The site combined a greasy surface with a ring of charge. Leucine, alanine, proline, phenylalanine and isoleucine side chains offered hydrophobic area, while several glutamates, an aspartate and a lysine stood close by. A binder therefore had to cover the hydrophobic part without leaving the charged groups unanswered. The target was GTP cyclohydrolase from Oxalobacteraceae, possibly one domain of it, and the binder was an antibody Fv made of VH and VL. All structures and outcomes described here came from computation; no binding was measured in an assay.

Target sequence: MFIISFTYTKSASEIDPLLTAHRQYLQEHFASGSFVMSGRKVPRNGGIILVDAMERADVEAIMQEDPYFIGDVATYEITEFVPSMTAEILSSFQPVKQN

Starting design: VH: EVQLVESGGGLVQPGGSLRLSCAASGFTIGGDIIHWVRQSPGKGLEWVARIWLEYGIKRYADSVKGRFTISADTSKNTAYLQMNSLRAEDTAIYYCSRYYYKTPGYLDYWGQGTLVTVSS VL: DIQMTQSPILLSASVGDRVTITCRASQDVLSILAWYQQRTNGSPRLLIYSASTLASGVPSRFSGSRSGTDFTLTISSLQPEDEADYYCQQLLFYPYTFGAGTKVEIK

Structure prediction before any mutation:
């Protein structure tokens, strides 16, 4: 699984016009099942997106569709992790191997 | 068929001004992003500016910021680069190009270029 | 600014040769890298996007690869029409920097 972490680099006056397009982008990938969860960072300087994908290249492609990336209002980081432990409601994301 | 045609280049003295045009056909410039890229023997290919007209988002290279202004006229399907306070180092072939953001972003169509010469 | 270091500056090869051009980014640019071809008196033409994906209409003898911050453009069997300048460009961070270019000549 992957985490997309983005951090704003511009002011609210440049970000706010893109908000509706950004939300539509998130909704499309939630509907496809690629996005599992998203939320605002604390302090509120960006966001986090939890991504269920097989390949890093697929995540990089999805990241580049984000209006915040296209508009250059944020910087992006991608972290891959293995969900070896989860709460029961998220157990479908665990590897088949029970340790 | 996507086409981009640059025009408005020429010879200008230092401190002078020129306005370049990029006429688009086969797509609407307000739906995509237009870049200006220049090429000179001394510096090769150099990104200059971009416009995402739908959202009014413009970006400039530091070397041209404050002197160049990118704009567009959607009724003419044309992007513009207004170049003021021109310097000898601005001498280059200027290309406009489309940034295609529906698949990972890159410059997929380029015009033929227009030459700008800044000389005394 | 991210520096894109291309090598070699000049490559001279025969028709049918396998040629390799490299581009190194000064920091991680993910796979957000494009390769362009520019023939004499021509405009740049997109060859490869996302480091390894062939653009539409580009012959299959062209390929791209990535290893960390090192990117490679390969022509598996050089053809006469491949005589050109080749450029890489990173598109992750402003400013969107290009490599200095590689001139490919036919012997």
């Amino acid at each position: 699984m992957f985490i997309i972490s983005f951090t704003y680099t511009k002011s609210a006056s440049e970000i706010d016009p893109l908000l509706t397009a950004h939300r539509q982008y998130l909704q499309e990938h939630f509907a496809s099942g690629s996005f599992v969860m998203s939320g605002r960072k604390v302090p509120r300087n960006g966001g986090i997106i939890l991504v269920d994908a097989m390949e890093r290249a697929d995540v990089e492609a999805i990241m580049q569709e984000d209006p915040y990336f296209i508009g250059d209002v944020a910087t992006y980081e991608i972290t891959e992790f293995v969900p070896s432990m989860t709460a029961e409601i998220l157990s479908s994301f665990q590897p088949v191997k029970q340790n | 068929e996507v086409q981009l045609v640059e025009s408005g280049g020429g010879l200008v003295q230092p401190g002078g001004s020129l306005r370049l045009s990029c006429a688009a056909s086969g797509f609407t410039i307000g739906g995509d992003i237009i870049h200006w890229v220049r090429q000179s023997p001394g510096k090769g290919l150099e990104w200059v500016a971009r416009i995402w007209l739908e959202y009014g988002i413009k970006r400039y290279a530091d070397s041209v910021k404050g002197r160049f202004t990118i704009s567009a006229d959607t009724s003419k399907n044309t992007a513009y680069l207004q170049m003021n306070s021109l310097r000898a180092e601005d001498t280059a072939i200027y290309y406009c190009s489309r940034y295609y953001y529906k698949t990972p972003g890159y410059l997929d169509y380029w015009g033929q270029g227009t030459l700008v010469t800044v000389s005394s | 600014d991210i520096q894109m270091t291309q090598s070699p500056i000049l490559l001279s090869a025969s028709v049918g040769d396998r040629v390799t051009i490299t581009c190194r980014a000064s920091q991680d640019v993910l796979s957000i890298l494009a390769w362009y071809q520019q023939r004499t008196n021509g405009s740049p033409r997109l060859l490869i996007y996302s480091a390894s994906t062939l653009a539409s209409g580009v012959p299959s003898r062209f390929s791209g690869s990535r290893s960390g911050t090192d990117f490679t453009l390969t022509i598996s069997s050089l053809q006469p029409e491949d005589e050109a300048d080749y450029y890489c460009q990173q598109l992750l961070f402003y400013p969107y920097t290009f490599g200095a270019g590689t001139k490919v000549e036919i012997k």

Residues were numbered sequentially along each chain. In the starting model, VH Trp52, Tyr55 and Ile57 packed around target Leu18, with Trp52 also covering Pro67, Ile70 and Gly71. VH Arg59 formed salt bridges with target Glu14 and Asp72, although it lay close to the like-charged Lys10. VL contacted target Glu60 through Ser31 and Arg66. This was the first working design; each mutant was compared with the working design of its time.

## VL Leu30 and VL Leu92

The mutant with lysine in place of VL Leu30 (CDR-L1) and asparagine in place of VL Leu92 (CDR-L3) was predicted to show stronger binding than the working design. Leu30 had packed on target Glu60 and Met63. Lys30 kept both contacts, extended to Tyr76 and Ile78, and hydrogen-bonded to the backbone of Tyr76. Leu92 had packed on target Phe69, which Asn92 only grazed. A plausible reason for the gain was that lysine paired a long aliphatic chain with a positive charge beside Glu60, though the replacements were not separated. Both were carried forward.

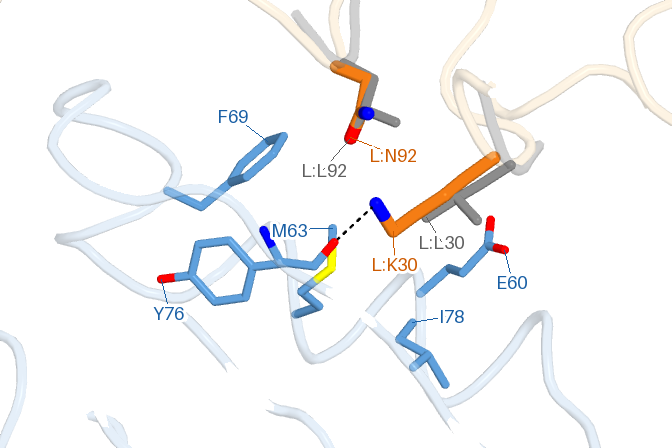
Lysine in place of VL Leu30 and asparagine in place of VL Leu92, with the old side chains in gray, the new ones in orange and target Glu60, Met63, Phe69, Tyr76 and Ile78 in blue. Dashes in these pictures mark polar contacts in a single prediction; only those that persist from model to model count as bonds in the text.

## VH Glu54 and VL Thr53

The mutant with proline in place of VH Glu54 (CDR-H2) and asparagine in place of VL Thr53 (CDR-L2) was predicted to keep its affinity, roughly matching the working design. Neither original residue held a steady contact with the target, and neither newcomer made one. The likely reason was simply that both positions lay outside the working contact surface. The working design stayed unchanged.

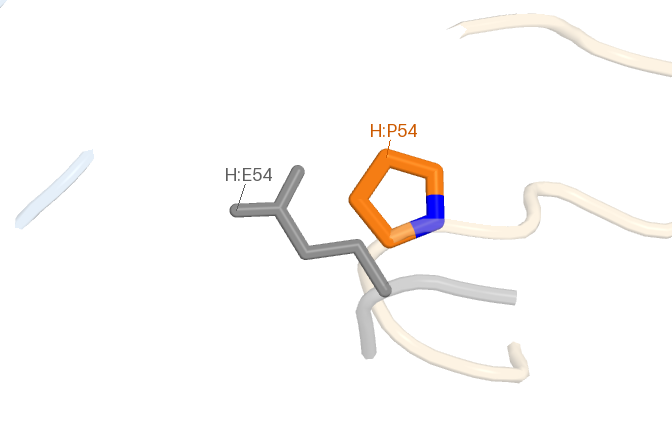
Proline in place of VH Glu54, with no target residue close enough to be drawn.

## VL Ser31 and VL Leu91

When it came to proline in place of VL Ser31 (CDR-L1) and isoleucine in place of VL Leu91 (CDR-L3), predicted binding to the target got much worse. Ser31 had made a backbone hydrogen bond to target Glu60, and Leu91 had only brushed Phe69. The mutant's model did not settle into a dependable arrangement, so its new contacts could not be read. Proline stiffens the backbone, which may have been costly where the backbone itself met the target. Neither replacement was kept.

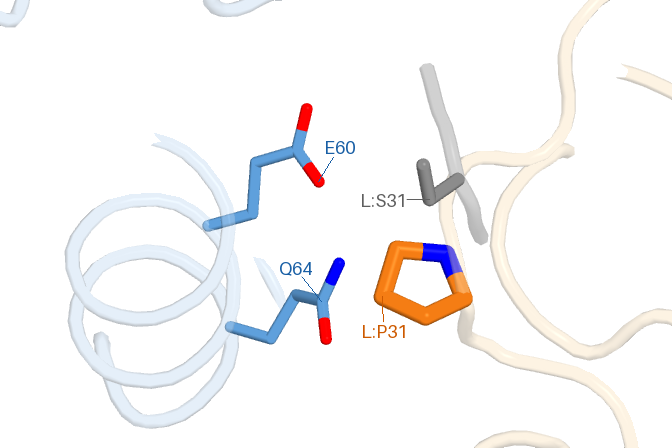
Proline in place of VL Ser31, with target Glu60 and Gln64.

## VH Tyr99 and VL Lys30

The mutant with isoleucine in place of VH Tyr99 (CDR-H3) and asparagine in place of VL Lys30 was predicted to bind the target less tightly than the working design. Tyr99 had lightly touched target Phe69 and Ile70; Ile99 held nothing steadily. Lys30 had reached Glu60, Met63, Tyr76 and Ile78, whereas Asn30 packed only on Glu60 and hydrogen-bonded to Arg56. Asparagine's shorter, uncharged side chain probably could not replace lysine's reach. The working design was retained.

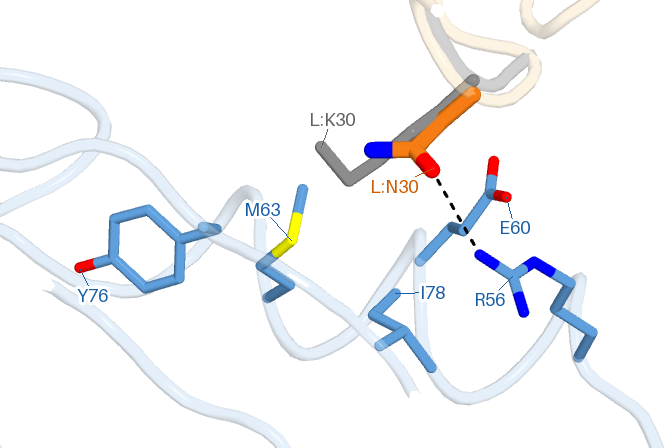
Asparagine in place of VL Lys30, with target Arg56, Glu60, Met63, Tyr76 and Ile78.

## VH Tyr99 and VL Lys30 again

The mutant with glutamine in place of VH Tyr99 and leucine in place of VL Lys30 was expected to show weaker binding than the working design. Leu30, the residue of the starting design, again packed on target Glu60 and Met63 but lost Tyr76 and Ile78. Gln99 merely grazed Ile70. VL Ser31 gained a side-chain hydrogen bond to Glu60, evidently without compensating. The result was consistent with a benefit from lysine's charge and length, but the change at Tyr99 clouded the comparison. Neither replacement was adopted.

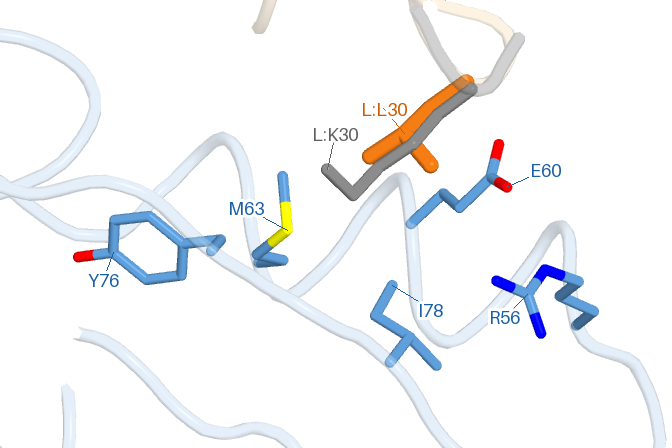
Leucine in place of VL Lys30, with target Arg56, Glu60, Met63, Tyr76 and Ile78.

## VH Trp52, VH Ile57 and VL Lys30

The mutant with isoleucine in place of VH Trp52, tryptophan in place of VH Ile57 (both CDR-H2) and methionine in place of VL Lys30 was predicted to lose a great deal of affinity. Trp52 had covered target Leu18, Pro67, Ile70 and Gly71, while Ile57 had packed on Leu18. No trustworthy placement emerged for the mutant, leaving its contacts unknown. One likely factor was that isoleucine at position 52 was too small to span the surface tryptophan had covered. The working design stood.

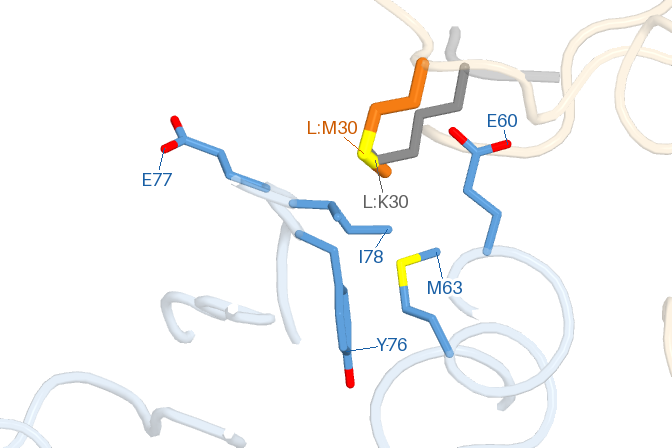
Methionine in place of VL Lys30, with target Glu60, Met63, Tyr76, Glu77 and Ile78.

## VH Ile33 and VH Tyr55

With tyrosine in place of VH Ile33 (CDR-H1) and leucine in place of VH Tyr55 (CDR-H2), predicted binding to the target got far worse. Ile33 had made slight contact with target Ile70, and Tyr55 had packed on Leu18 and Ala21. The model again gave no reliable pose. Tyrosine's added bulk at position 33 may have crowded a close-fitting spot, but the loss could not be divided between the two changes. Both were dropped.

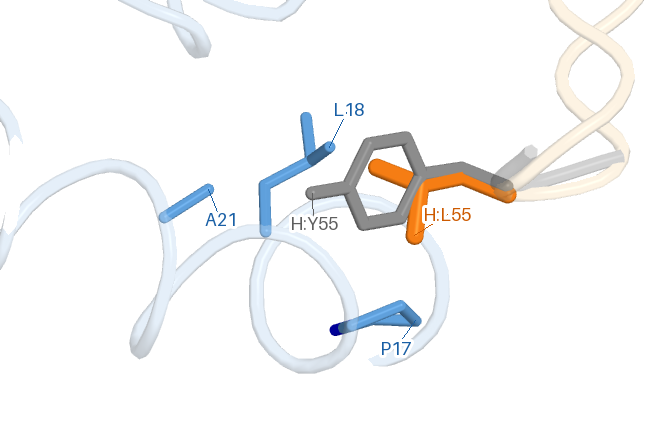
Leucine in place of VH Tyr55, laid onto the earlier design's pose, with target Pro17, Leu18 and Ala21.

## VH Tyr106 and VL Tyr96

The mutant with glycine in place of VH Tyr106 (CDR-H3) and histidine in place of VL Tyr96 (CDR-L3) was predicted to bind the target less tightly than the working design. Tyr106 had hydrogen-bonded to target Gln64, a contact that glycine, having no side chain, could not supply. Tyr96 had only skimmed Asp72, and His96 held no steady contact. New packing by VH Tyr55 on Pro17, Arg59 on Asp72 and Pro104 on Gln64 did not rescue the prediction. The working design was unchanged.

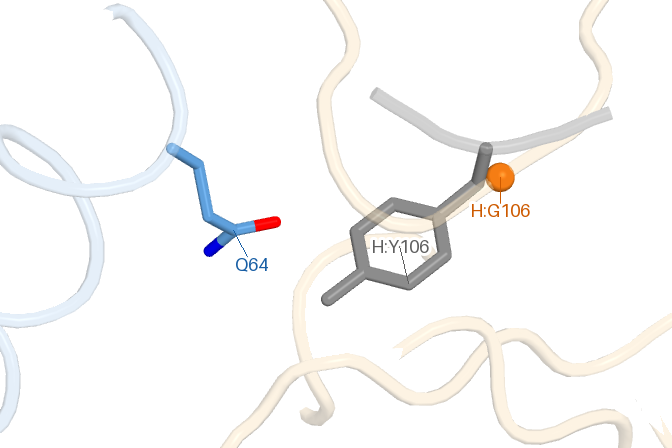
Glycine in place of VH Tyr106, with target Gln64.

## VH Arg59 and VH Tyr99

The mutant with proline in place of VH Arg59 (CDR-H2) and histidine in place of VH Tyr99 was expected to show weaker binding than the working design. Arg59 had formed salt bridges with target Glu14 and Asp72, and its side chain had hydrogen-bonded to the backbone of Gly71 and Asp72. Pro59 had no steady contact, nor did His99, and Trp52 lost its packing on Gly71. Removing a positive charge that faced two acids was the most likely cause, despite the relief of its closeness to Lys10. Neither change went forward.

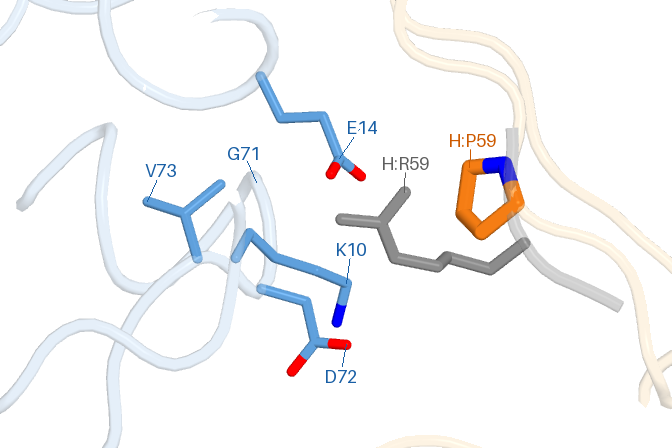
Proline in place of VH Arg59, with target Lys10, Glu14, Gly71, Asp72 and Val73.

## VH Ile33 and VH Gly105

The mutant with leucine in place of VH Ile33 and lysine in place of VH Gly105 (CDR-H3) was predicted to gain affinity. Ile33 had scarcely met target Ile70, whereas Leu33 packed on it. Gly105 had lightly touched Gln64, and Lys105 made no steady contact of its own. Elsewhere, VH Tyr99 now packed on Ile70, Tyr101 on Pro67 and Pro104 on Glu65. Better hydrophobic cover over Ile70 probably helped, though the separate contribution of Lys105 stayed unknown. Both replacements entered the working design.

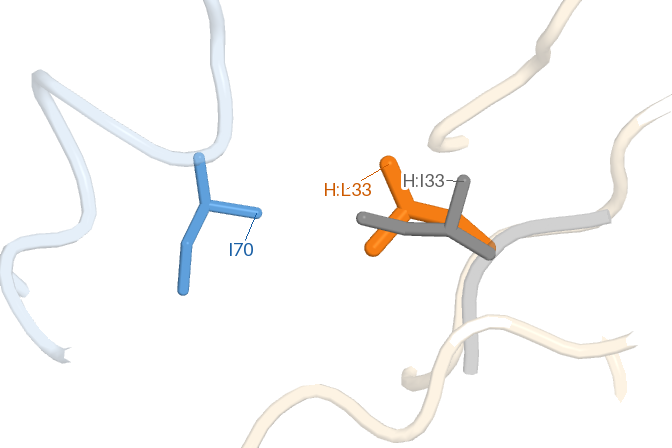
Leucine in place of VH Ile33, with target Ile70.

## VL Ser31 and VL Tyr94

With histidine in place of VL Ser31 and histidine in place of VL Tyr94 (CDR-L3), predicted binding to the target got worse. His31 preserved the backbone and side-chain hydrogen bonds to target Glu60 and added packing on Ala57. His94 still packed on Asp72, as Tyr94 had. The listed contacts therefore did not account for the loss; the larger side chain at position 31 may have fitted less comfortably. The working design kept Ser31 and Tyr94.

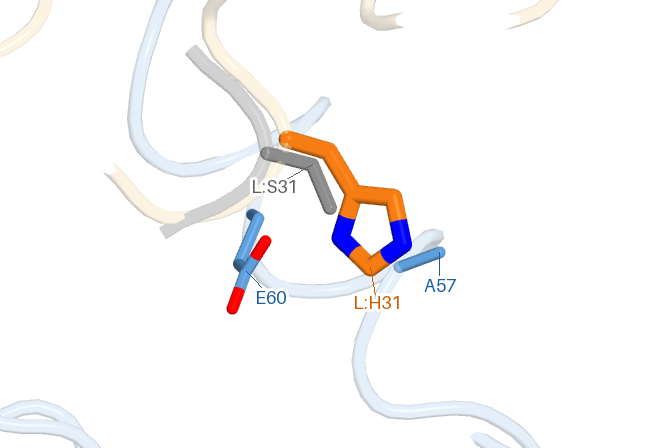
Histidine in place of VL Ser31, with target Ala57 and Glu60.

## VH Tyr99, VL Ile32 and VL Tyr94

The mutant with glutamine in place of VH Tyr99, valine in place of VL Ile32 (CDR-L1) and threonine in place of VL Tyr94 was predicted to bind the target about as tightly as the working design. Val32 retained Ile32's packing on target Gln64 and Phe69. Thr94 still packed on Asp72 and added a hydrogen bond. Gln99 only brushed Ile70, and Tyr101 lost its packing on Pro67 and Ile70, but Lys105 gained hydrogen bonds to Gln64 and the backbone of Phe69. These polar gains may have offset the hydrophobic losses. The working design was not updated.

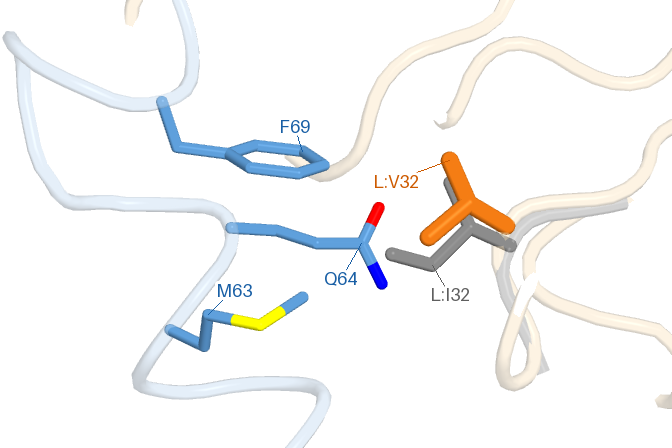
Valine in place of VL Ile32, with target Met63, Gln64 and Phe69.

## VH Tyr106 and VL Ile32

The mutant with glutamate in place of VH Tyr106 and valine in place of VL Ile32 was expected to show binding on par with the working design. Tyr106 had packed on and hydrogen-bonded to target Gln64; Glu106 barely reached it. Val32 again kept the packing on Gln64 and Phe69, as expected from a similar, slightly smaller hydrophobic side chain. Why the weaker contact at position 106 carried no visible penalty was not clear from the model. Neither replacement was retained.

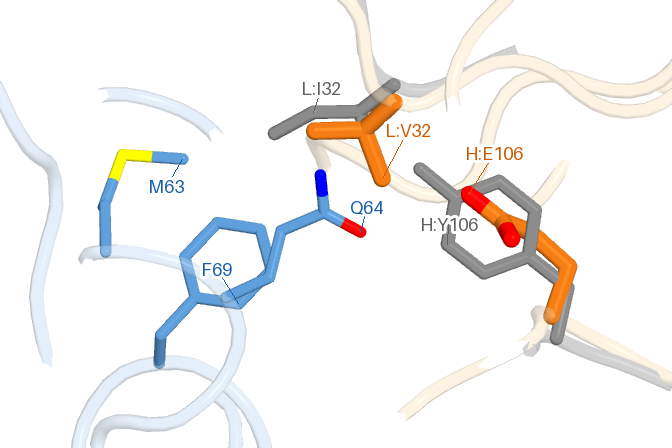
Valine in place of VL Ile32 and glutamate in place of VH Tyr106, with target Met63, Gln64 and Phe69.

## VL Lys30 and VL Ser50

The mutant with alanine in place of VL Lys30 and alanine in place of VL Ser50 (CDR-L2) was predicted to lose affinity. Ala30 packed on target Glu60 but gave up Met63, Tyr76 and Ile78, along with the hydrogen bond to the Tyr76 backbone. Ser50 had just touched Gln64, and Ala50 did not hold it. VL Asn92 gained packing on Phe69. The short, uncharged alanine at position 30 was the likelier source of the loss. The working design kept Lys30 and Ser50.

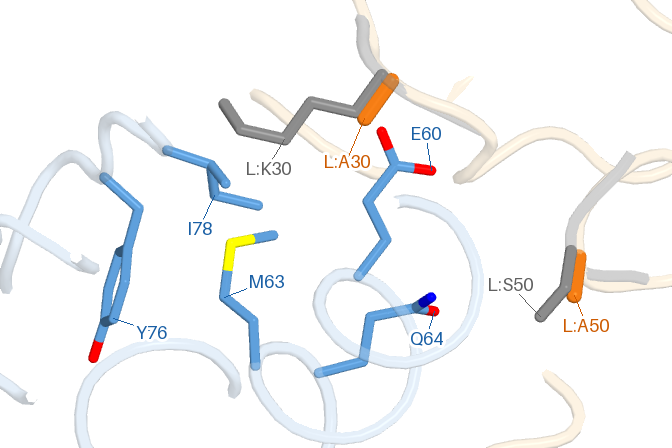
Alanine in place of VL Lys30 and alanine in place of VL Ser50, with target Glu60, Met63, Gln64, Tyr76 and Ile78.

## VL Val29, VL Ile32 and VL Tyr94

With isoleucine in place of VL Val29 (CDR-L1), valine in place of VL Ile32 and threonine in place of VL Tyr94, predicted binding to the target got better. Neither Val29 nor Ile29 contacted the target steadily. Val32 maintained the packing on Gln64 and Phe69, while Thr94 packed on Asp72 and hydrogen-bonded to it. Asn92 also now packed on Phe69. Threonine's small polar side chain plausibly suited the acidic neighbor, but no single replacement could be credited. All three joined the working design.

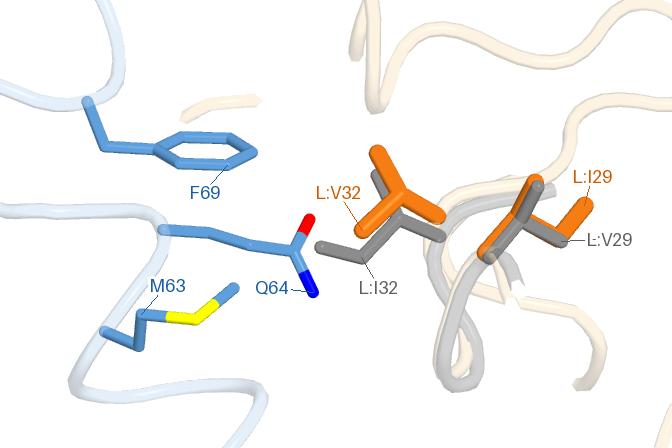
Valine in place of VL Ile32 and isoleucine in place of VL Val29, with target Met63, Gln64 and Phe69.

## VH Ile57, VH Arg59 and VL Ser31

The mutant with asparagine in place of VH Ile57, glutamine in place of VH Arg59 and tyrosine in place of VL Ser31 was predicted to bind the target far less tightly than the working design. Asn57 exchanged packing on target Leu18 for packing on Gly71 and a hydrogen bond to its backbone. Gln59 barely touched Lys10, Gly71 and Asp72, losing Arg59's salt bridges to Glu14 and Asp72. Tyr31 kept its backbone hydrogen bond to Glu60 and gained packing on Ala57, but lost the side-chain hydrogen bond. Neutral glutamine could not replace arginine's charge, probably a major part of the loss. None of the changes was kept.

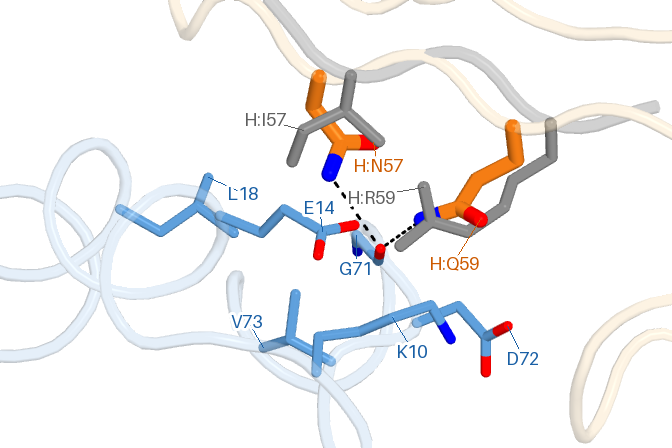
Glutamine in place of VH Arg59 and asparagine in place of VH Ile57, with target Lys10, Glu14, Leu18, Gly71, Asp72 and Val73.

## VH Tyr99, VH Tyr101 and VL Asn92

The mutant with asparagine in place of VH Tyr99, methionine in place of VH Tyr101 (CDR-H3) and valine in place of VL Asn92 was expected to show weaker binding than the working design. Tyr99 had packed on target Ile70, and Tyr101 on Pro67 and Ile70; their replacements held no steady contact. Val92 still packed on Phe69. Arg59 exchanged its salt bridge with Asp72 for one made by Arg50, and Thr94 lost its hydrogen bond to Asp72. Losing two aromatic side chains from the hydrophobic patch was a reasonable explanation. The working design was unchanged.

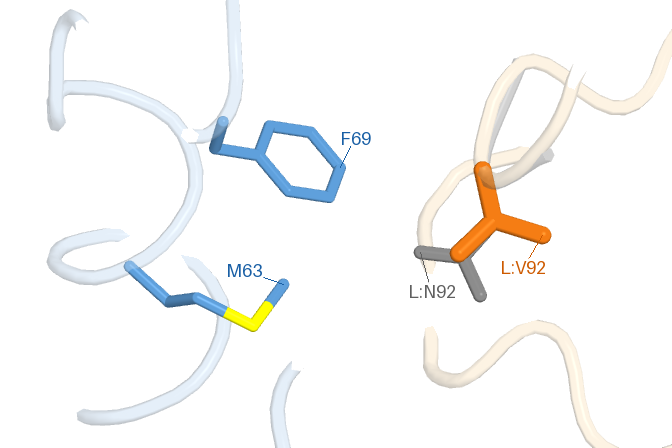
Valine in place of VL Asn92, with target Met63 and Phe69.

## The final design

The best design overall was the one carrying leucine in place of VH Ile33, lysine in place of VH Gly105, isoleucine in place of VL Val29, lysine in place of VL Leu30, valine in place of VL Ile32, asparagine in place of VL Leu92 and threonine in place of VL Tyr94. Its predicted binding was far stronger than that of the starting design.

Final design: VH: EVQLVESGGGLVQPGGSLRLSCAASGFTIGGDLIHWVRQSPGKGLEWVARIWLEYGIKRYADSVKGRFTISADTSKNTAYLQMNSLRAEDTAIYYCSRYYYKTPKYLDYWGQGTLVTVSS VL: DIQMTQSPILLSASVGDRVTITCRASQDIKSVLAWYQQRTNGSPRLLIYSASTLASGVPSRFSGSRSGTDFTLTISSLQPEDEADYYCQQLNFTPYTFGAGTKVEIK

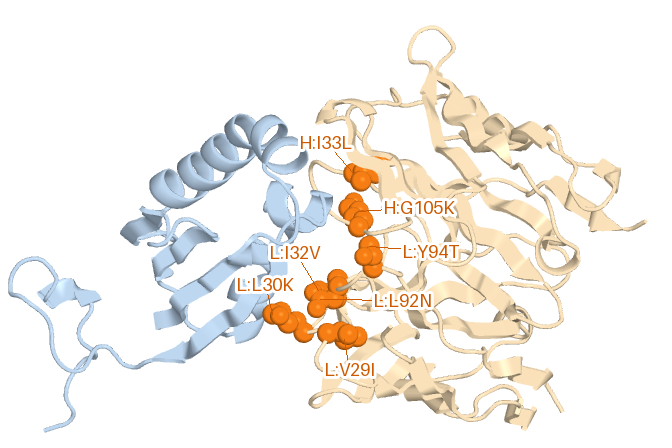
The whole final complex, with the target in pale blue, the binder in pale orange and the side chains that differ from the start as orange spheres.

## What this target wanted from a binder

The predictions favored a broad hydrophobic face on VH: Trp52, Tyr55 and Ile57 around target Leu18, and Leu33, Tyr99 and Tyr101 over Ile70. Changes to this group mostly accompanied losses, although glutamine at position 99 was once tolerated among other replacements. Arg59 appeared to need its positive charge opposite Glu14 and Asp72; both neutral substitutes came with weaker predicted binding.

On VL, the predictions favored a long, positively charged side chain at position 30, since asparagine, leucine, methionine and alanine all appeared in weaker mutants. They also favored small Ser31 beside Glu60, with proline, histidine and tyrosine best avoided; a compact hydrophobic residue at position 32; and threonine near Asp72 at position 94. VH Tyr106 was less clear-cut, as glycine accompanied a loss but glutamate did not. Because every mutant combined replacements, these remained preferences, not isolated effects.